The starting design is a nanobody set against ribosome-binding factor A from a Chloroflexota bacterium.

Target sequence: MARSTRPFTAREAGSVDRMRRVNDLLRDTIAEVVSRELKDPRLELALLSVTEVRASRDLRNATVFISAMTAPDSSPEEQSRVGQEAIDALTRAAPFIHRTIRRRLHMKRIPWPSFELDSRIAGSADIQERIRALSESQPSS

Starting nanobody: QLQLVESGGGLVQAGGSMRLSCAASRNVDLGNMGWHRQAPGKQRELVAKILGSFTKYADSVKGRFTISRDNTKNTVYLQMNSLKVEDTAVYYCAALSRDTGDAYWGQGTQVTVSS

The predicted pose of the binder on its target:
Amino acid sequence: MARSTRPFTAREAGSVDRMRRVNDLLRDTIAEVVSRELKDPRLELALLSVTEVRASRDLRNATVFISAMTAPDSSPEEQSRVGQEAIDALTRAAPFIHRTIRRRLHMKRIPWPSFELDSRIAGSADIQERIRALSESQPSS
Amino acid sequence: QLQLVESGGGLVQAGGSMRLSCAASRNVDLGNMGWHRQAPGKQRELVAKILGSFTKYADSVKGRFTISRDNTKNTVYLQMNSLKVEDTAVYYCAALSRDTGDAYWGQGTQVTVSS
């Protein structure tokens, strides 16, 4: 007969907790570096938030989600442009960000940051439509 | 439902000081906060920002303005010293929510610096 199984073992639950703590530490540290250490004029005087960090289990890569402040009367196109410009600048600064985090954290490996706009805030119908069109020309797996 | 409410603006003589306050209408965890200003005929610009203990300032106000935050009240302050006529503007408080990154703006408070 089938036996009930736990969703997680104690070891698996401990691993989830560890990754949550790692993600929170990276989020806080990256936010500090972005706010304090970057000298790019487009970033230095921009109000940005690091909303989430998702590191891979092997700590090779981390996705860093970004929200960028725009004025309330900004068009959706302006909001996307401001957001994408912030992402482009952060991506160019990734080597500096990675090096700075490495000096500040005592982790075995510091994941390489990839920056993305937080989809909960920065969606555009045009961008989503273009993504959909690309998916139709390349069958998804 | 969350609102930022500015206070403290008004008329002040050049060389004087003024302190602006910005309070959240609810007790929520706000992350990055800042002050923007918009002078007549100009675009809105960030003048100061704060995240945790770290602050940054526009070059035009560095050394004269100080941003600070009361961690117990979700309140941010802008102390403005050595005010100049060119500091005349509507000052807006701004915040990004820590969890969602949602943007919040205050209604603005007028600061007028007379010579």

All structures here are modeled, so every effect on binding is a prediction rather than a measurement. Numbering runs sequentially along each chain, not by an antibody scheme.

The nanobody lies along a target strand and its neighboring loops. Binder N32 (CDR1), K49 (CDR2) and L96 (CDR3) converge on target L47, while binder L96, A103 and framework W105 meet target M69. To one side, binder F54 rests on the helical target residue R36. Each variant is compared with the baseline, the best design so far.

L96->P is predicted to impair binding severely. The CDR3 leucine lies across target L47, L48, S49 and M69, whereas the proline variant cannot be placed reliably on the target. Proline probably gives up nonpolar reach while also constraining the backbone.

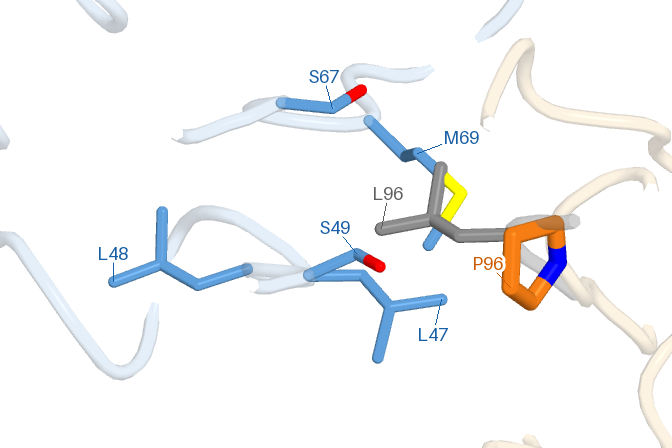
L96->P beside target L47, L48, S49 and M69, with the old side chain gray, the new one orange and target residues blue. Only one of the repeated predictions is pictured each time, with dashes for its possible hydrogen bonds; only those that persist from model to model count as bonds in the text.

N32->L is far inferior by the score. Asparagine touches target L47 and hydrogen-bonds to the backbone of target L48; with leucine, no dependable complex emerges. A bulkier, branched group may fit poorly so near the strand.

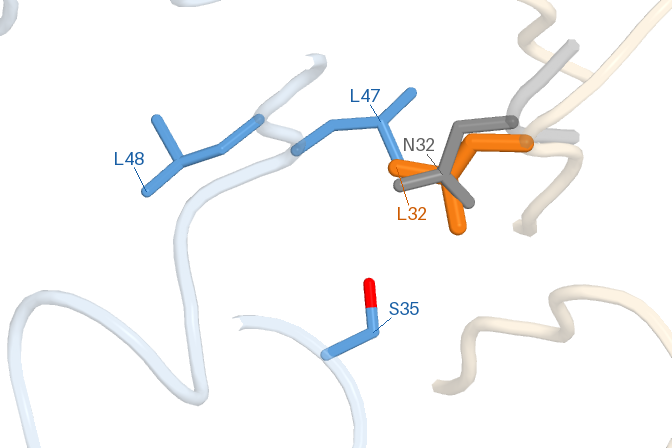
N32->L with target S35, L47 and L48.

Removing the same side chain, N32->G, is expected to hurt greatly. The binding mode becomes uncertain, perhaps because glycine offers nothing to set against target L47 and makes CDR1 more flexible.

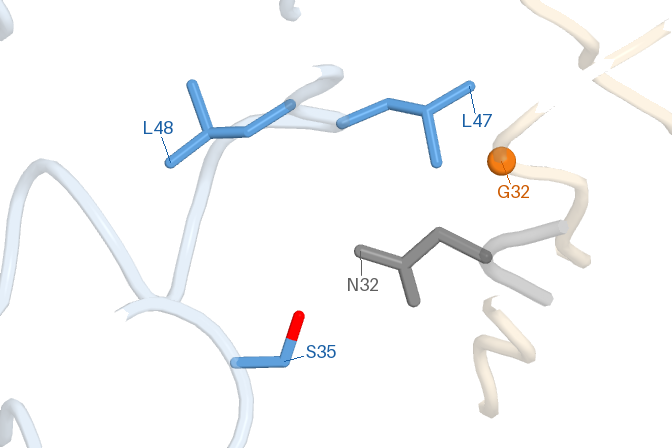
N32->G near target S35, L47 and L48.

The N32->M variant is predicted to bind much more weakly. Asparagine's contacts with target L47 and L48 give way to an unresolved interface. Together with the leucine result, this suggests that a larger hydrophobic side chain is unsuitable here, even a flexible one.

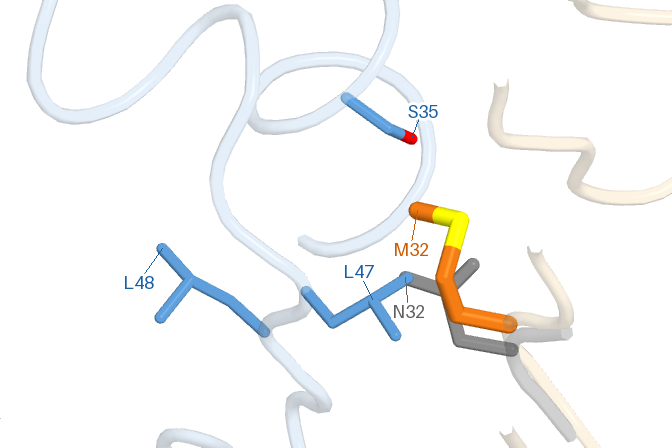
N32->M alongside target S35, L47 and L48.

In CDR2, K49->H is predicted to be strongly deleterious. Lysine runs along target L47 and hydrogen-bonds to the backbone of target E44 and A46. The histidine variant has no trustworthy placement, plausibly because a short, rigid ring cannot reach those carbonyls.

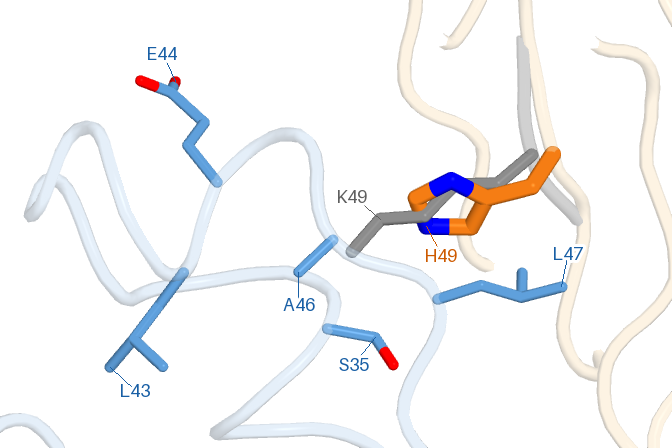
K49->H, superimposed on the baseline pose, with target E44, A46 and L47.

N32->D is predicted to be neutral, and the baseline keeps asparagine. Aspartate, nearly identical in shape, preserves both the packing against target L47 and the hydrogen bond to the target L48 backbone. Size appears to matter more than charge at this position.

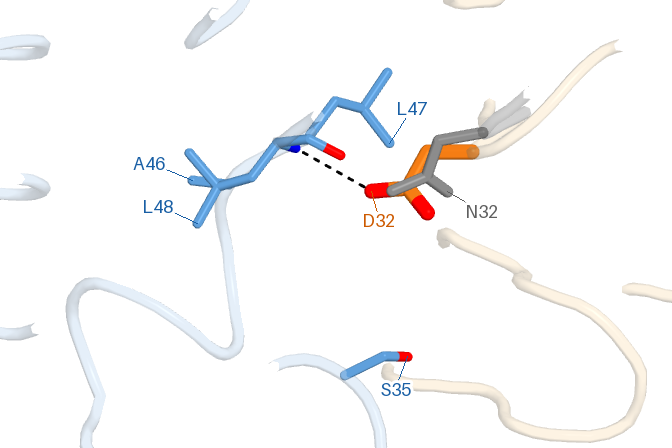
N32->D with target A46, L47 and L48.

F54->Q leaves predicted binding about the same and is not retained. Glutamine leans on target R36 just as phenylalanine does, which implies that this CDR2 contact does not require an aromatic ring.

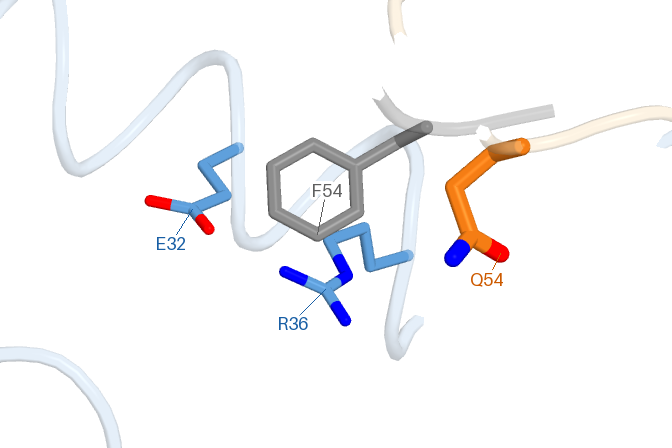
F54->Q beside target E32 and R36.

G34->F is expected to hurt badly. This CDR1 glycine only grazes target L47, and with phenylalanine the model finds no convincing arrangement. The ring probably occupies space needed for the target's close approach.

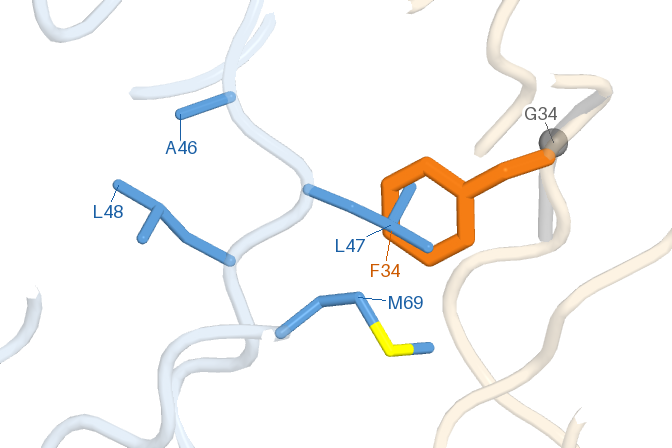
G34->F, overlaid on the baseline pose, with target A46, L47, L48 and M69.

F54->I is predicted to improve binding, and this variant becomes the baseline. Where phenylalanine meets only target R36, isoleucine also engages E32 and S35 of the same helix. Its branched aliphatic shape seems to fit between neighboring helical turns better than either the flat ring or glutamine.

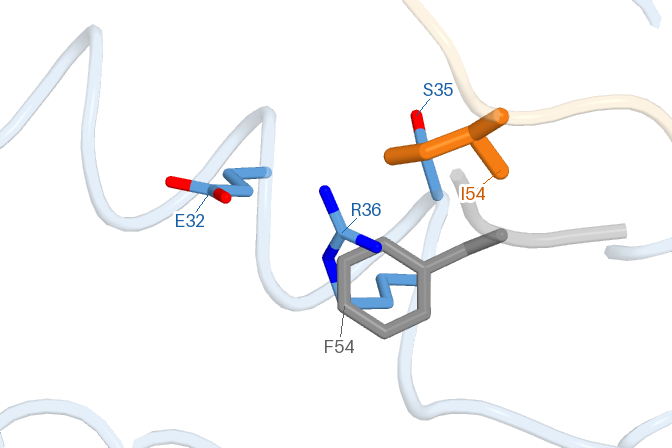
F54->I against target E32, S35 and R36.

On this new background, A94->I is predicted to impair binding sharply. The alanine, at the base of CDR3, makes only marginal contact with target L47 and M69, and the isoleucine variant has no well-defined pose. Light contact evidently need not mean that there is room to fill.

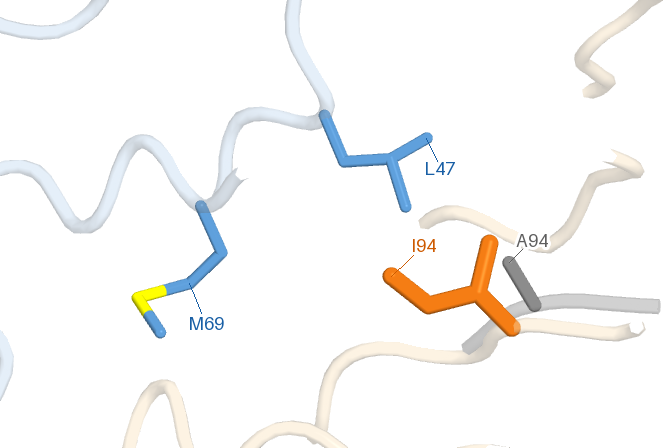
A94->I with target L47 and M69.

N32->G, now in the presence of binder I54, is again far inferior by the score. Without asparagine's contacts to target L47 and L48, the complex is once more poorly defined. The broader helix contact apparently cannot compensate for glycine here.

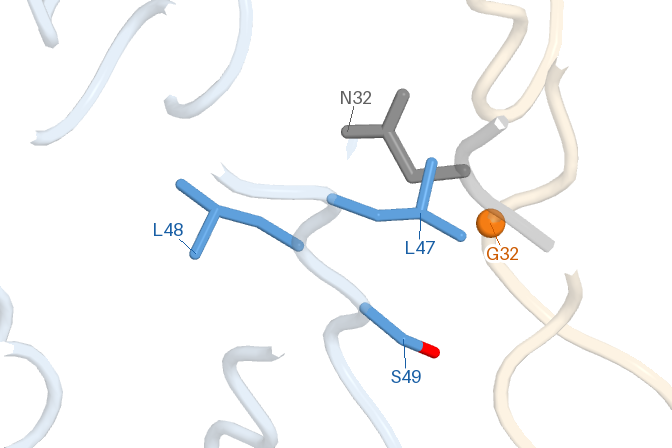
N32->G near target L47, L48 and S49.

With Y104->L, the nanobody is predicted to bind much more weakly. The CDR3 tyrosine scarcely reaches target M69, yet replacing it leaves no reliable pose. The contacts do not explain this, although the ring may support the loop's own conformation.

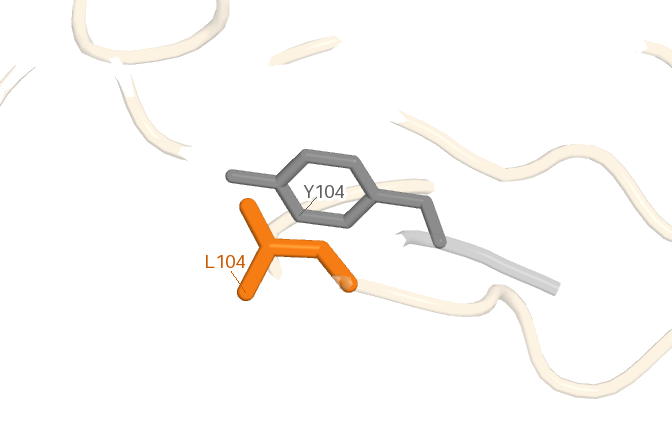
Y104->L, with no target residue near enough to draw.

N32->P is predicted to be beneficial and joins I54 in the baseline. Proline keeps the contact with target L47 and adds one with S49, while giving up the hydrogen bond to target L48. A backbone hydrogen bond between binder R98 and target R27 also disappears. The bond to L48 is therefore dispensable in the model, and a compact ring that sits against the strand and stiffens CDR1 may more than repay its loss.

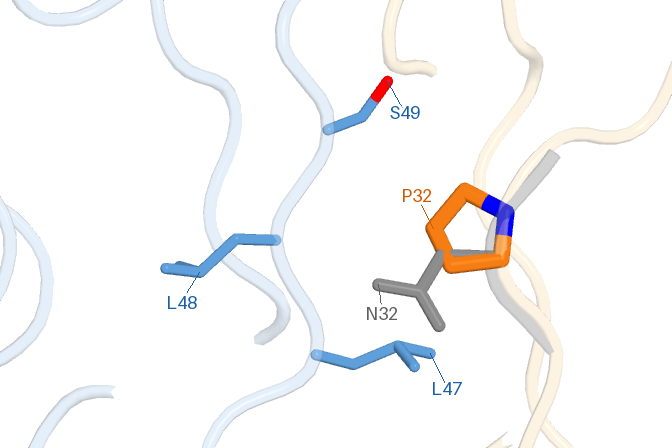
N32->P beside target L47, L48 and S49.

The A95->F variant is predicted to bind more tightly and is carried forward. Alanine skims target L47 and M69, and phenylalanine skims only M69, so direct contact does not account for the gain. Elsewhere, binder L96 extends its packing to target S67 and A68, and binder K56 settles on target R36 and no longer lies close to the like-charged target K39. A salt bridge from binder D99 to target R27 is lost. The ring may act indirectly, by adjusting how CDR3 sits.

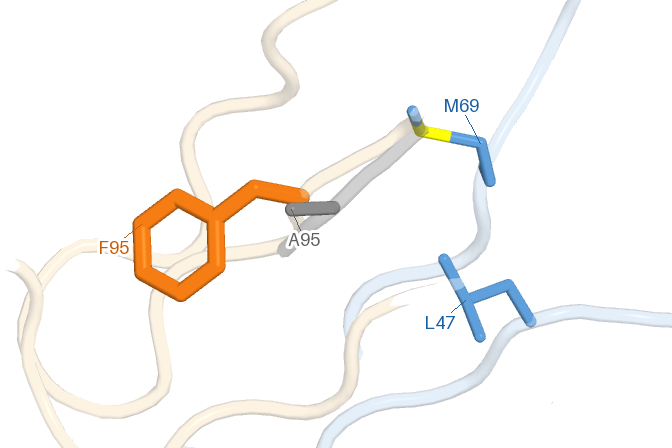
A95->F with target L47 and M69.

S97->N is expected to hurt considerably. The CDR3 serine makes a backbone hydrogen bond with target S49, a residue that asparagine hardly touches. Binder L51, L96 and R98 also lose their packing on target A31, M69 and R27, respectively, suggesting that the larger side chain displaces the loop.

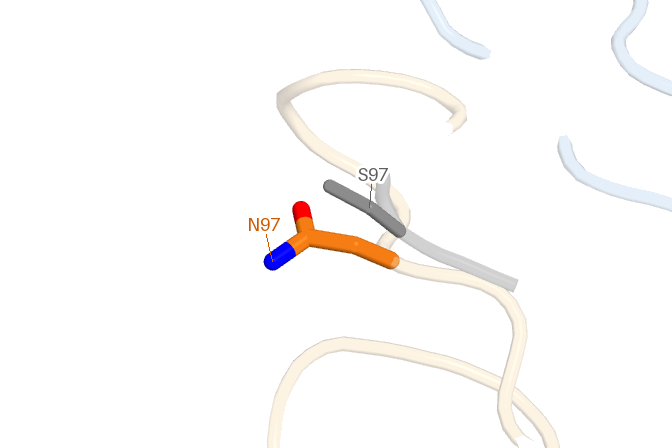
S97->N, with no target residue within drawing range.

G34->V is predicted to be highly deleterious. Valine packs against target L47 more fully than glycine does, but binder K49 loses its own contact with L47 and its hydrogen bond to the target L43 backbone. Binder L96 also parts from target A68. As with phenylalanine, added bulk here seems to disturb more valuable neighboring contacts.

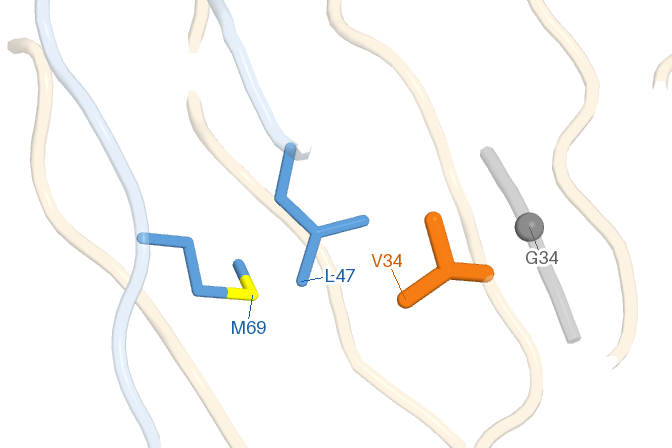
G34->V near target L47 and M69.

S97->T is inferior by the score, though less so than the asparagine variant. The backbone hydrogen bond with target S49 survives, and binder D99 regains its salt bridge to target R27. However, binder L51, L96 and R98 lose packing on target A31, A68 and R27, respectively. Even one extra methyl group appears hard to accommodate.

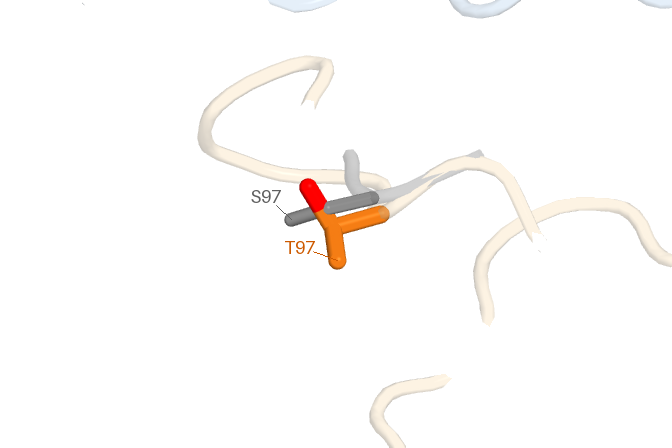
S97->T, with no target residue close enough to show.

L96->T is predicted to impair binding greatly. In the baseline, leucine spans target L47 to S49 and S67 to M69, whereas threonine retains only M69. The backbone hydrogen bond between binder S97 and target S49 goes too, and new packing of binder A94 on target M69 does not make up the difference. Like proline, threonine probably lacks the nonpolar reach to bridge the strands.

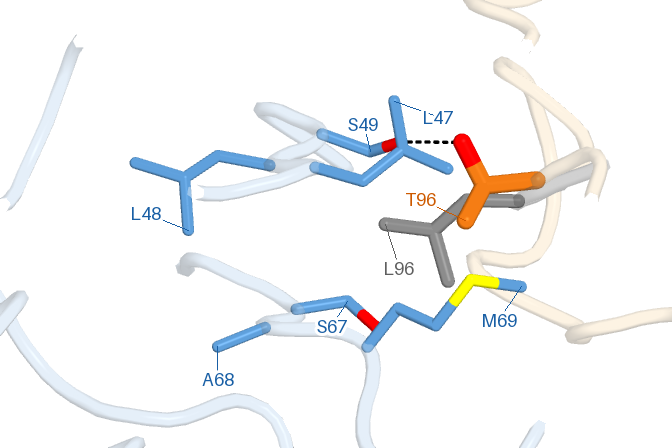
L96->T with target L47, L48, S49, S67, A68 and M69.

The best design of the series carries N32->P + F54->I + A95->F. It is far superior to the start by the score, and its interface is modeled with confidence.

Final nanobody: QLQLVESGGGLVQAGGSMRLSCAASRNVDLGPMGWHRQAPGKQRELVAKILGSITKYADSVKGRFTISRDNTKNTVYLQMNSLKVEDTAVYYCAFLSRDTGDAYWGQGTQVTVSS

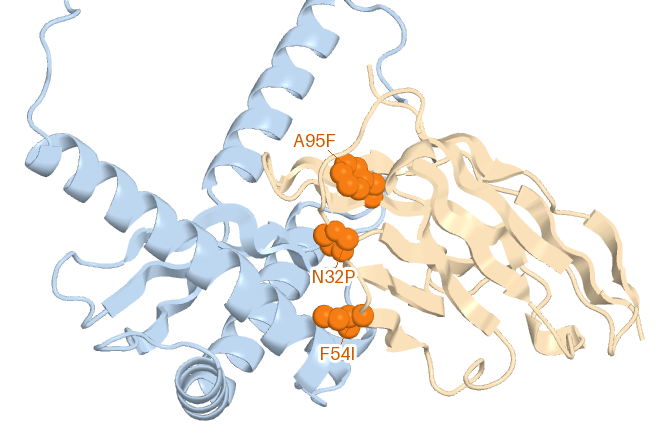
The whole final complex, with the target pale blue, the binder pale orange and side chains that differ from the start as orange spheres.

Against this target, the predictions favor a binder that closely covers the nonpolar patch around target L47 and M69. Leucine at binder position 96 bridges the strands there, and lysine at 49 reaches past target L47 to backbone carbonyls. Binder position 32 favors a compact side chain, with proline ahead of asparagine or aspartate, while isoleucine at 54 suits the helix bearing target E32, S35 and R36. Aromatic residues at binder 95 and 104 are preferred despite little direct contact. Binder L46, A103 and W105 contact the target loops in both the starting and final designs, although no variant tests them.

The predictions disfavor extra bulk at binder G34, A94 and S97, glycine or larger hydrophobic side chains at position 32, and shorter replacements for binder K49 and L96. An added contact or salt bridge is not in itself expected to help when the packing around it is lost.